# Shaping a nanobody against a DUF3870 protein

The target, a DUF3870 domain-containing protein from Eubacteriales (possibly one domain of it): MDYSPDTVFITGQARPAKEDAISLVHGVFYLGLIVDRKTGRIEDAQCNTILPMTDRFVHSLIVGKRLVEDMEELEKIIRSRYFALTQRALLASLKDARNQYLNLCRREEKI

The starting binder, a 113-residue nanobody: QVQLVESGGGLVQPGRSLRLSCAASGYTVRINYNAWYRQAPGKQRELVASIHPGGYTYYADSVKGRFTISRDNGKNTVYLQMNSLKPEDTAVYYCNVDNKGYWGQGTQVTVSS

Backbone model:
């Protein structure tokens, strides 16, 4: 299934916890999103987690939401349903992706 | 230094209209995300309407069809046209840029008979 030409690929990242002594070089949480360019609606999502079940669950929580207008709702849903060590990283990566989306919109408006 | 100044609030009867203005300085309205929020006494601040840099507009369900967000890029100003006002719309209305740290002082809207 091809994504609509109106969508873009946006990423969000979260840095490793500073206090985690076991944190390795690859401890970055990475979130890939397919987002409607016009509205900011999340059309698809995938994390760099090990278990496919985790990716499917995160997908089910966030797809359909608007990256900007629905951020508070996303935070509530994730805090109430996503009980994993990566909870804070997921939230931070979503906020990072929101900033990337807004930067994209600014770039296109200047042209 | 970003500054946002809201105006246009007041006391009106139910069913009447008001137009709120948010005059901005220190940033360009056209290329930024602009929003109106409101806060009623004892409640959390809630998003009412927004306009994206590309022109897309969003409205909360409670105001959809009655409120219209717009902007005048020449005046660097964001507007909120509020029609068919209800007592439930009573709140302090704030404008905000980029869904972040820059807020105006707010303008009071009171809808009562």
């Amino acid at each position: 299934m091809d994504y609509s030409p109106d969508t873009v690929f946006i990423t969000g990242q979260a840095r490793p916890a500073k206090e985690d002594a076991i944190s390795l070089v690859h401890g970055v949480f990475y979130l890939g999103l397919i987002v409607d360019r016009k509205t900011g609606r999340i059309e698809d999502a995938q994390c760099n987690t090990i278990l496919p079940m985790t990716d499917r669950f995160v997908h089910s929580l966030i797809v359909g939401k608007r990256l900007v207008e629905d951020m508070e709702e996303l935070e509530k849903i994730i805090r109430s349903r996503y009980f994993a060590l990566t909870q804070r990283a997921l939230l931070a990566s979503l906020k990072d992706a929101r900033n990337q989306y807004l930067n994209l919109c600014r770039r296109e408006e200047k042209i | 230094q970003v500054q946002l100044v809201e105006s246009g609030g007041g006391l009106v009867q139910p069913g009447r209209s008001l137009r709120l203005s948010c005059a901005a300085s220190g940033y360009t309205v056209r290329i930024n995300y602009n929003a109106w929020y409101r806060q009623a006494p004892g409640k959390q601040r809630e998003l009412v309407a927004s306009i994206h840099p590309g022109g897309y507009t969003y409205y909360a369900d409670s105001v959809k069809g009655r409120f219209t967000i717009s902007r005048d890029n020449g005046k660097n100003t964001v507007y909120l046209q509020m029609n068919s006002l209800k007592p439930e719309d009573t709140a302090v209305y704030y404008c905000n840029v980029d869904n972040k740290g820059y807020w105006g002082q707010g303008t009071q809207v009171t809808v009562s008979s």

The target site combined helical residues (Met71, Glu72, Arg98, Tyr101, Leu102, Cys105, Arg106, Glu108) with loop residues (Lys38, Thr39, Arg66, Val68, Glu69, Glu109, Lys110, Ile111). At the start, the binder's Tyr33, Ser50 and His52 all hydrogen-bonded to target Glu69, while its Arg71 and Asp98 formed salt bridges with target Glu109 and Arg106, respectively. Numbering runs sequentially along each chain, without an antibody numbering scheme.

All structures and effects described here came from computation, not from experiment. Each candidate was made by mutating the binder in the best design so far, and was compared with that design.

## 1. Positions 31 and 58

With tryptophan in place of Ile31 and leucine in place of Tyr58, engagement was predicted to be impaired. Ile31, in CDR1, had grazed target Arg106, and Tyr58, in CDR2, had rested against target Arg66 and Glu69. The candidate could not be placed reliably, so neither mutation could be singled out.

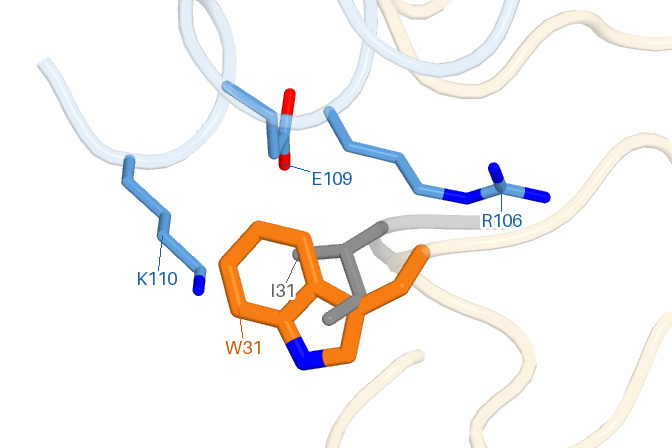
Tryptophan in place of Ile31 near target Arg106, Glu109 and Lys110, with the old side chain gray, the new one orange and target residues blue. The close-ups each come from a single predicted structure, whose polar contacts are dashed; the text goes by what most predictions agree on, which may be fewer bonds.

## 2. Positions 31, 32 and 53

Lysine in place of Ile31, threonine in place of Asn32 and serine in place of Pro53 were expected to weaken the complex greatly. Asn32 had hydrogen-bonded to target Arg106, and Pro53 had leaned on target Cys105. No dependable pose emerged. Lysine beside that arginine may have added repulsion.

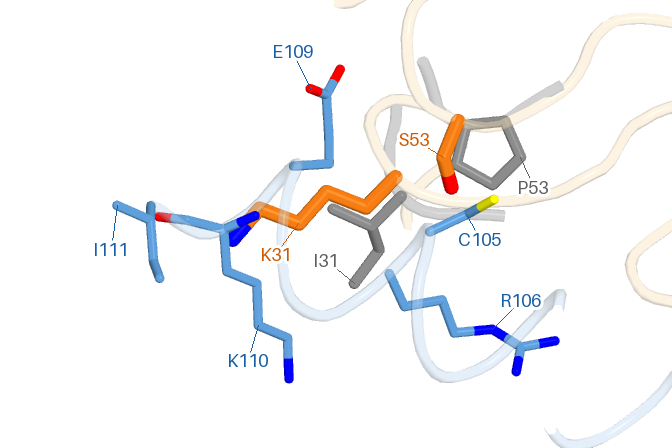
Ser53 and Lys31, overlaid on the earlier pose, near target Cys105, Arg106 and Glu109.

## 3. Positions 33 and 54

Leucine in place of both Tyr33 and Gly54, against the best design so far: predicted binding strongly favored the existing design. Tyr33 had covered target Val68 and Leu102, while Gly54 had just reached target Glu109. The docking was uncertain, leaving it open whether losing the ring or enlarging the glycine mattered.

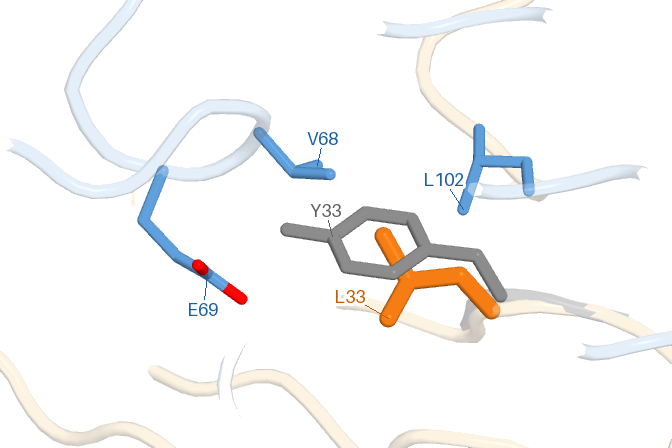
Leucine in place of Tyr33, overlaid on the earlier pose, near target Val68, Glu69 and Leu102.

## 4. Positions 30, 33 and 54

When the binder took on tyrosine in place of Arg30, phenylalanine in place of Tyr33 and arginine in place of Gly54, its modelled engagement fell sharply. The mutations removed the groups that had hydrogen-bonded to the backbone of target Glu109 (Arg30) and to target Glu69 (Tyr33). No trustworthy arrangement remained to inspect.

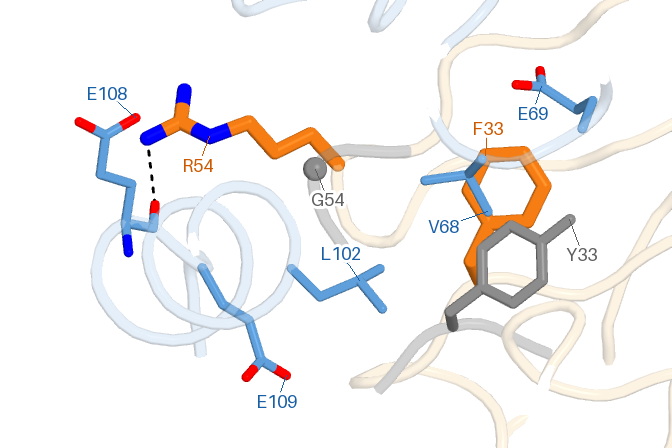
Phe33 and Arg54 with target Val68, Glu69, Leu102 and Glu109.

## 5. Positions 30, 50 and 53

Valine in place of Arg30, threonine in place of Ser50 and lysine in place of Pro53 were expected to make the complex much weaker. Valine could not reproduce arginine's hydrogen bond, and threonine's extra methyl may have crowded the contact with target Glu69. Without a credible pose, these remained guesses.

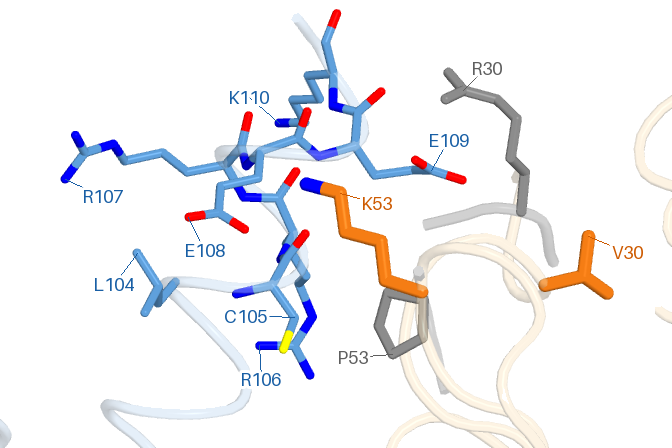
Lys53 and Val30, overlaid on the earlier pose, near target Cys105, Arg106 and Glu109.

## 6. Positions 30, 53 and 99

Asparagine in place of Arg30, tyrosine in place of Pro53 and glutamine in place of Asn99 left the best design so far well ahead in predicted binding. Asn99, in CDR3, had only brushed target Val68 and Arg98, so the other two losses seemed likelier causes. The placement was again unreliable.

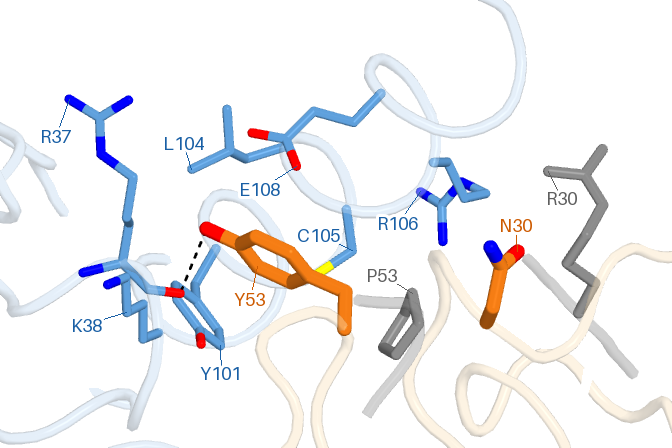
Tyr53 and Asn30 with target Lys38, Tyr101, Cys105 and Arg106.

## 7. Positions 52 and 58

With arginine in place of His52 and leucine in place of Tyr58, engagement was predicted to be enhanced. Histidine had contacted only Glu69 on the target. The longer, positive arginine formed a salt bridge there, hydrogen-bonded to target Tyr101 and the backbone of target Lys38 and Thr39, and lay against target Tyr101 and Cys105. Leu58 traded target Arg66 for Thr39, while the binder's Asp98 lost its salt bridge.

Arginine's reach plausibly drove the gain, although it was not tested alone. Both mutations were carried forward.

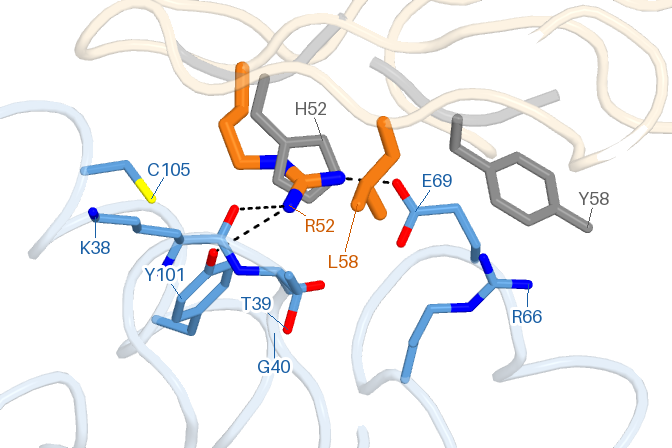
Arg52 and Leu58 with target Lys38, Thr39, Arg66, Glu69 and Tyr101.

## 8. Position 33

Leucine in place of Tyr33 was expected to strengthen the complex greatly. It gave up the hydrogen bond to target Glu69 but still nestled against target Val68 and Glu69. The binder's Ile31 and Asn32 gained contacts with target Arg106, and its framework Tyr37 bonded to the Glu69 backbone, although Arg52 lost some packing.

The smaller side chain probably let the binder seat better, and it was kept. The same mutation had appeared in candidate 3, with a different partner and background.

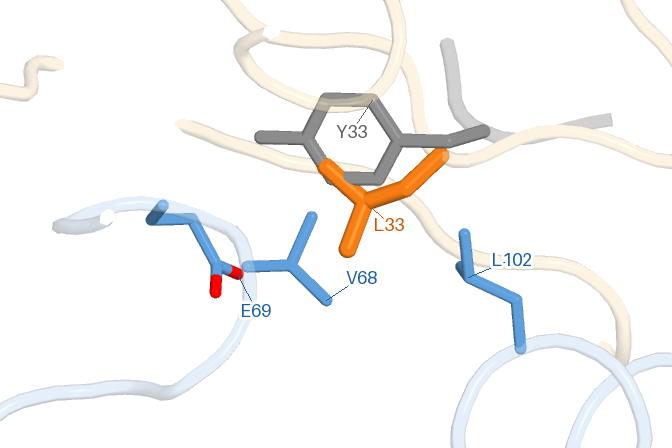
Leucine in place of Tyr33 beside target Val68, Glu69 and Leu102.

## 9. Positions 33, 52 and 53

Isoleucine in place of Leu33, lysine in place of Arg52 and arginine in place of Pro53: the computed advantage lay heavily with the best design so far. No convincing pose was found. Lysine kept the charge but probably could not sustain arginine's many hydrogen bonds, and Pro53 had rested on target Cys105 and Arg106, unpromising company for another positive charge.

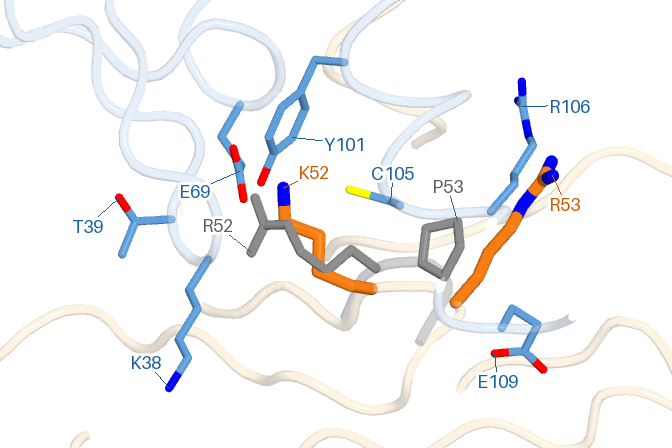
Arg53 and Lys52, overlaid on the earlier pose, near target Glu69, Tyr101, Cys105 and Arg106.

## 10. Positions 31 and 99

Once the binder took on phenylalanine in place of Ile31 and leucine in place of Asn99, its predicted engagement was badly impaired. Phe31 kept target Arg106 and added Glu109. Leu99, however, lost asparagine's contacts with target Glu69, Met71 and Arg98, and the binder's Asp98 lost its backbone bond to that arginine. A bulky hydrophobic residue may have displaced CDR3.

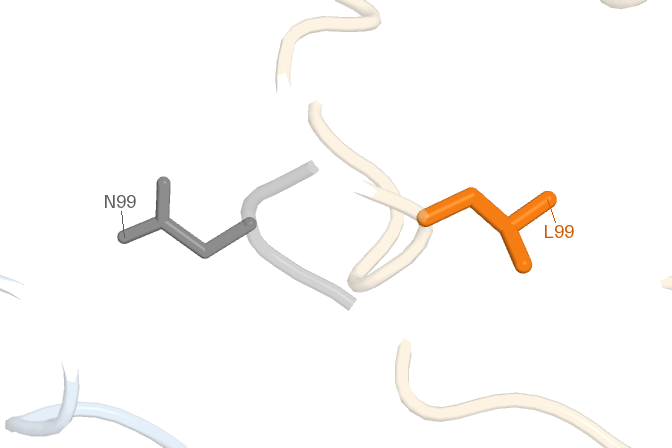
Leucine in place of Asn99, with the old binder overlaid on the new pose and no target residue close enough to draw.

## 11. Positions 54, 58 and 98

Alanine in place of Gly54, aspartate in place of Leu58 and asparagine in place of Asp98 were expected to weaken the complex severely. Ala54 touched target Lys38 instead of bonding to Glu109, Asp58 found no lasting partner, and Asn98 moved from target Arg98 and Leu102 to Glu69. Such scattered changes suggested a shifted binder, with no single cause identifiable.

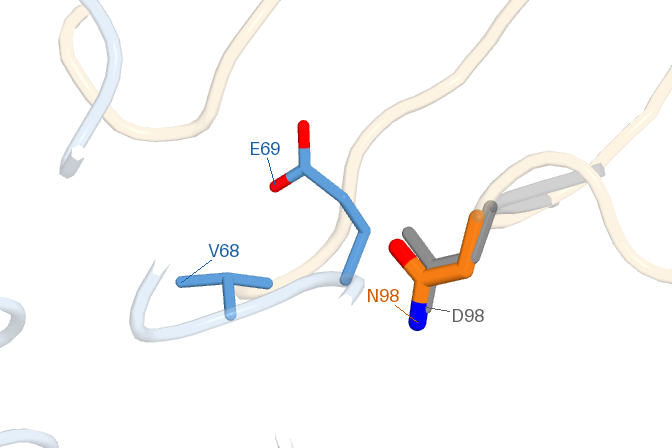
Asparagine in place of Asp98 near target Val68 and Glu69, with the old binder overlaid on the new pose.

## 12. Position 33

Phenylalanine in place of Leu33 put the candidate far behind in modelled binding. The ring touched the same target residues, Val68 and Glu69. The binder's Arg52 regained some packing, but its Tyr37, Arg52 and Asp98 each lost a hydrogen bond. As with tyrosine, an aromatic ring appeared too bulky for the surrounding contacts to settle.

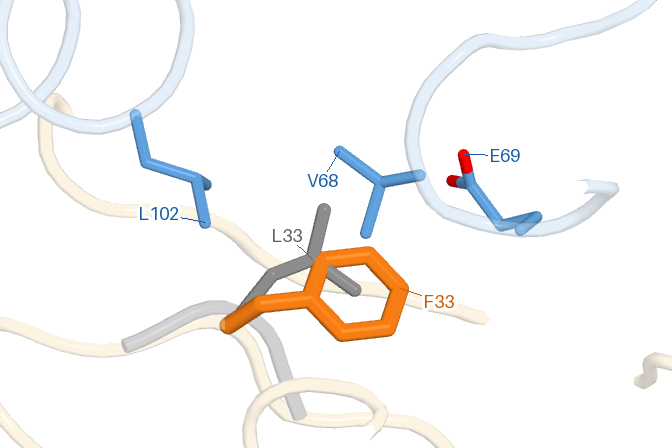
Phenylalanine in place of Leu33 beside target Val68, Glu69 and Leu102.

## 13. Positions 31, 99 and 100

With tryptophan in place of Ile31, glycine in place of Asn99 and glutamine in place of Lys100, engagement was predicted to improve. Trp31 spanned target Arg106 and Glu109. Gly99 gave up target Glu69 and Met71 but, unlike leucine, preserved the backbone bond to target Arg98. Gln100 only skimmed that arginine, perhaps relieving repulsion from the lysine. The binder's Leu33 also reached target Leu102, and its Arg52 regained target Cys105.

All three mutations were carried forward, with their individual contributions unresolved.

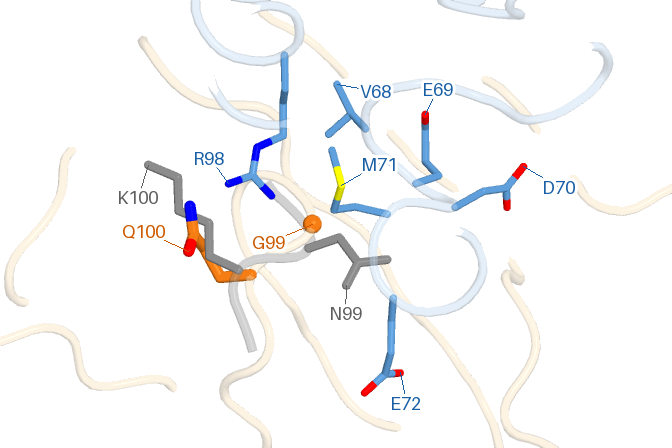
Gly99 and Gln100 with target Glu69, Met71 and Arg98.

## 14. Positions 53 and 58

Glutamine in place of Pro53 and histidine in place of Leu58 were expected to loosen the complex considerably. Gln53 retained target Cys105 and Arg106, while His58 left target Thr39 to hydrogen-bond with Arg66. The binder's Trp31, Leu33 and Arg52 each lost a contact. Proline's rigidity may have been holding CDR2 in position.

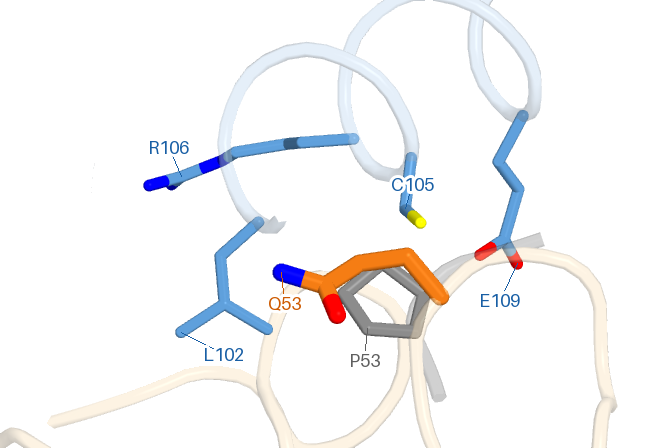
Glutamine in place of Pro53 near target Leu102, Cys105, Arg106 and Glu109.

## 15. Position 58

Arginine in place of Leu58, against the best design so far: the predicted advantage stayed with leucine. Arg58 left target Thr39 and lay against the like-charged target Arg66. The binder's Arg52 swapped its salt bridge from target Glu69 to Glu108, and its Leu33 lost target Leu102. Repulsion probably disturbed the neighboring contacts.

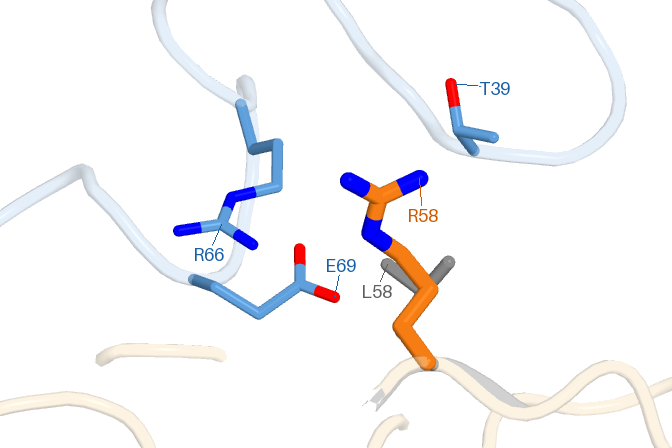
Arginine in place of Leu58 near target Thr39, Arg66 and Glu69.

## 16. Position 100

When the binder took on methionine in place of Gln100, its predicted engagement was essentially preserved. Both side chains made only glancing contact with target Arg98, so polarity seemed to matter little between these neutral residues. Glutamine stayed.

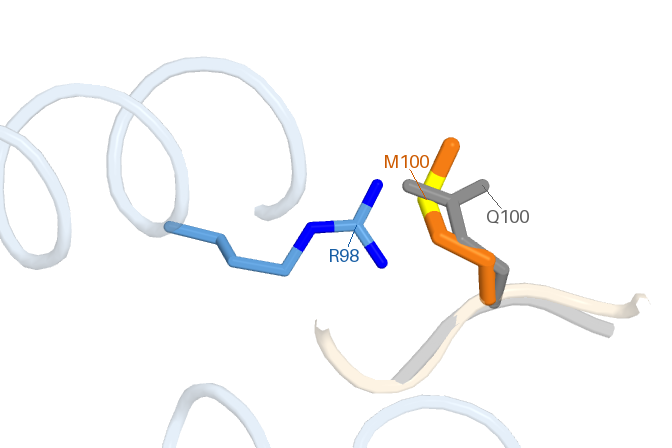
Methionine in place of Gln100 near target Arg98.

## 17. Positions 32, 50 and 100

Threonine in place of Asn32, asparagine in place of Ser50 and alanine in place of Gln100 were expected to weaken the complex markedly. Thr32 lost the hydrogen bond to target Arg106, and Ala100 made no lasting contact. Asn50 still bonded to target Glu69 but no longer fitted against it. The binder's Leu33 and Tyr37 also lost that glutamate, and its Arg45 lost a salt bridge to target Glu72. The larger residue at position 50 may have pushed this face away.

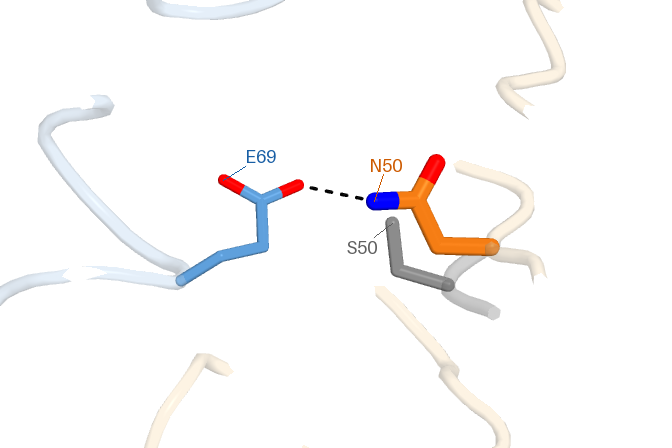
Asparagine in place of Ser50 beside target Glu69.

## What this target wants from a binder

The best design overall was candidate 13: QVQLVESGGGLVQPGRSLRLSCAASGYTVRWNLNAWYRQAPGKQRELVASIRPGGYTLYADSVKGRFTISRDNGKNTVYLQMNSLKPEDTAVYYCNVDGQGYWGQGTQVTVSS

It carried Trp31, Leu33, Arg52, Leu58, Gly99 and Gln100. Its predicted binding was far better than the start's, and its interface was modelled with confidence.

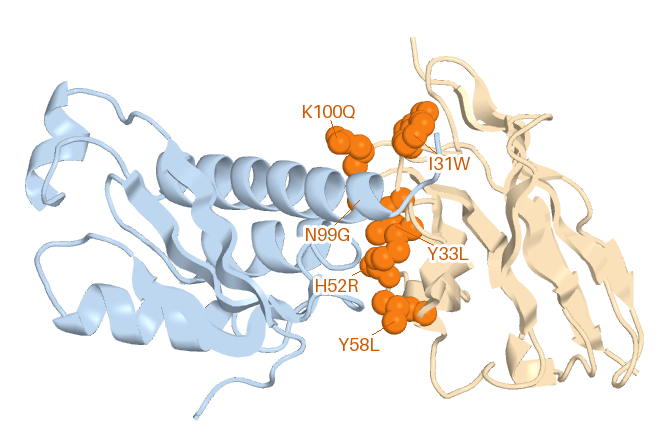
The whole final complex, with the target pale blue, the binder pale orange and side chains differing from the start as orange spheres.

The predictions favored surrounding target Glu69 with a long, positive hydrogen-bond donor at binder position 52, a small serine at 50 and leucine at 33, supported by framework Tyr37 and Leu47. Leucine at 33 had the clearest evidence, outperforming both aromatic residues in single mutations.

Along the target's Arg98 to Arg106 stretch, the favored binder offered a broad ring at 31, asparagine at 32, proline at 53, an acid at 98, glycine at 99 and a neutral residue at 100. Its Arg30, Arg71 and Gly54 backbone held target Glu109, its Arg45 and Trp103 held target Glu72, and its Leu58 rested on target Thr39. Most of these preferences rested on combined mutations or modelled contacts alone.

The predictions argued most directly against an aromatic ring at binder position 33 and a positive charge at 58, beside target Arg66. More tentatively, they discouraged replacing the binder's Arg30, Asn32 or Pro53, enlarging its Ser50 or Gly54, or putting a bulky hydrophobic side chain at 99.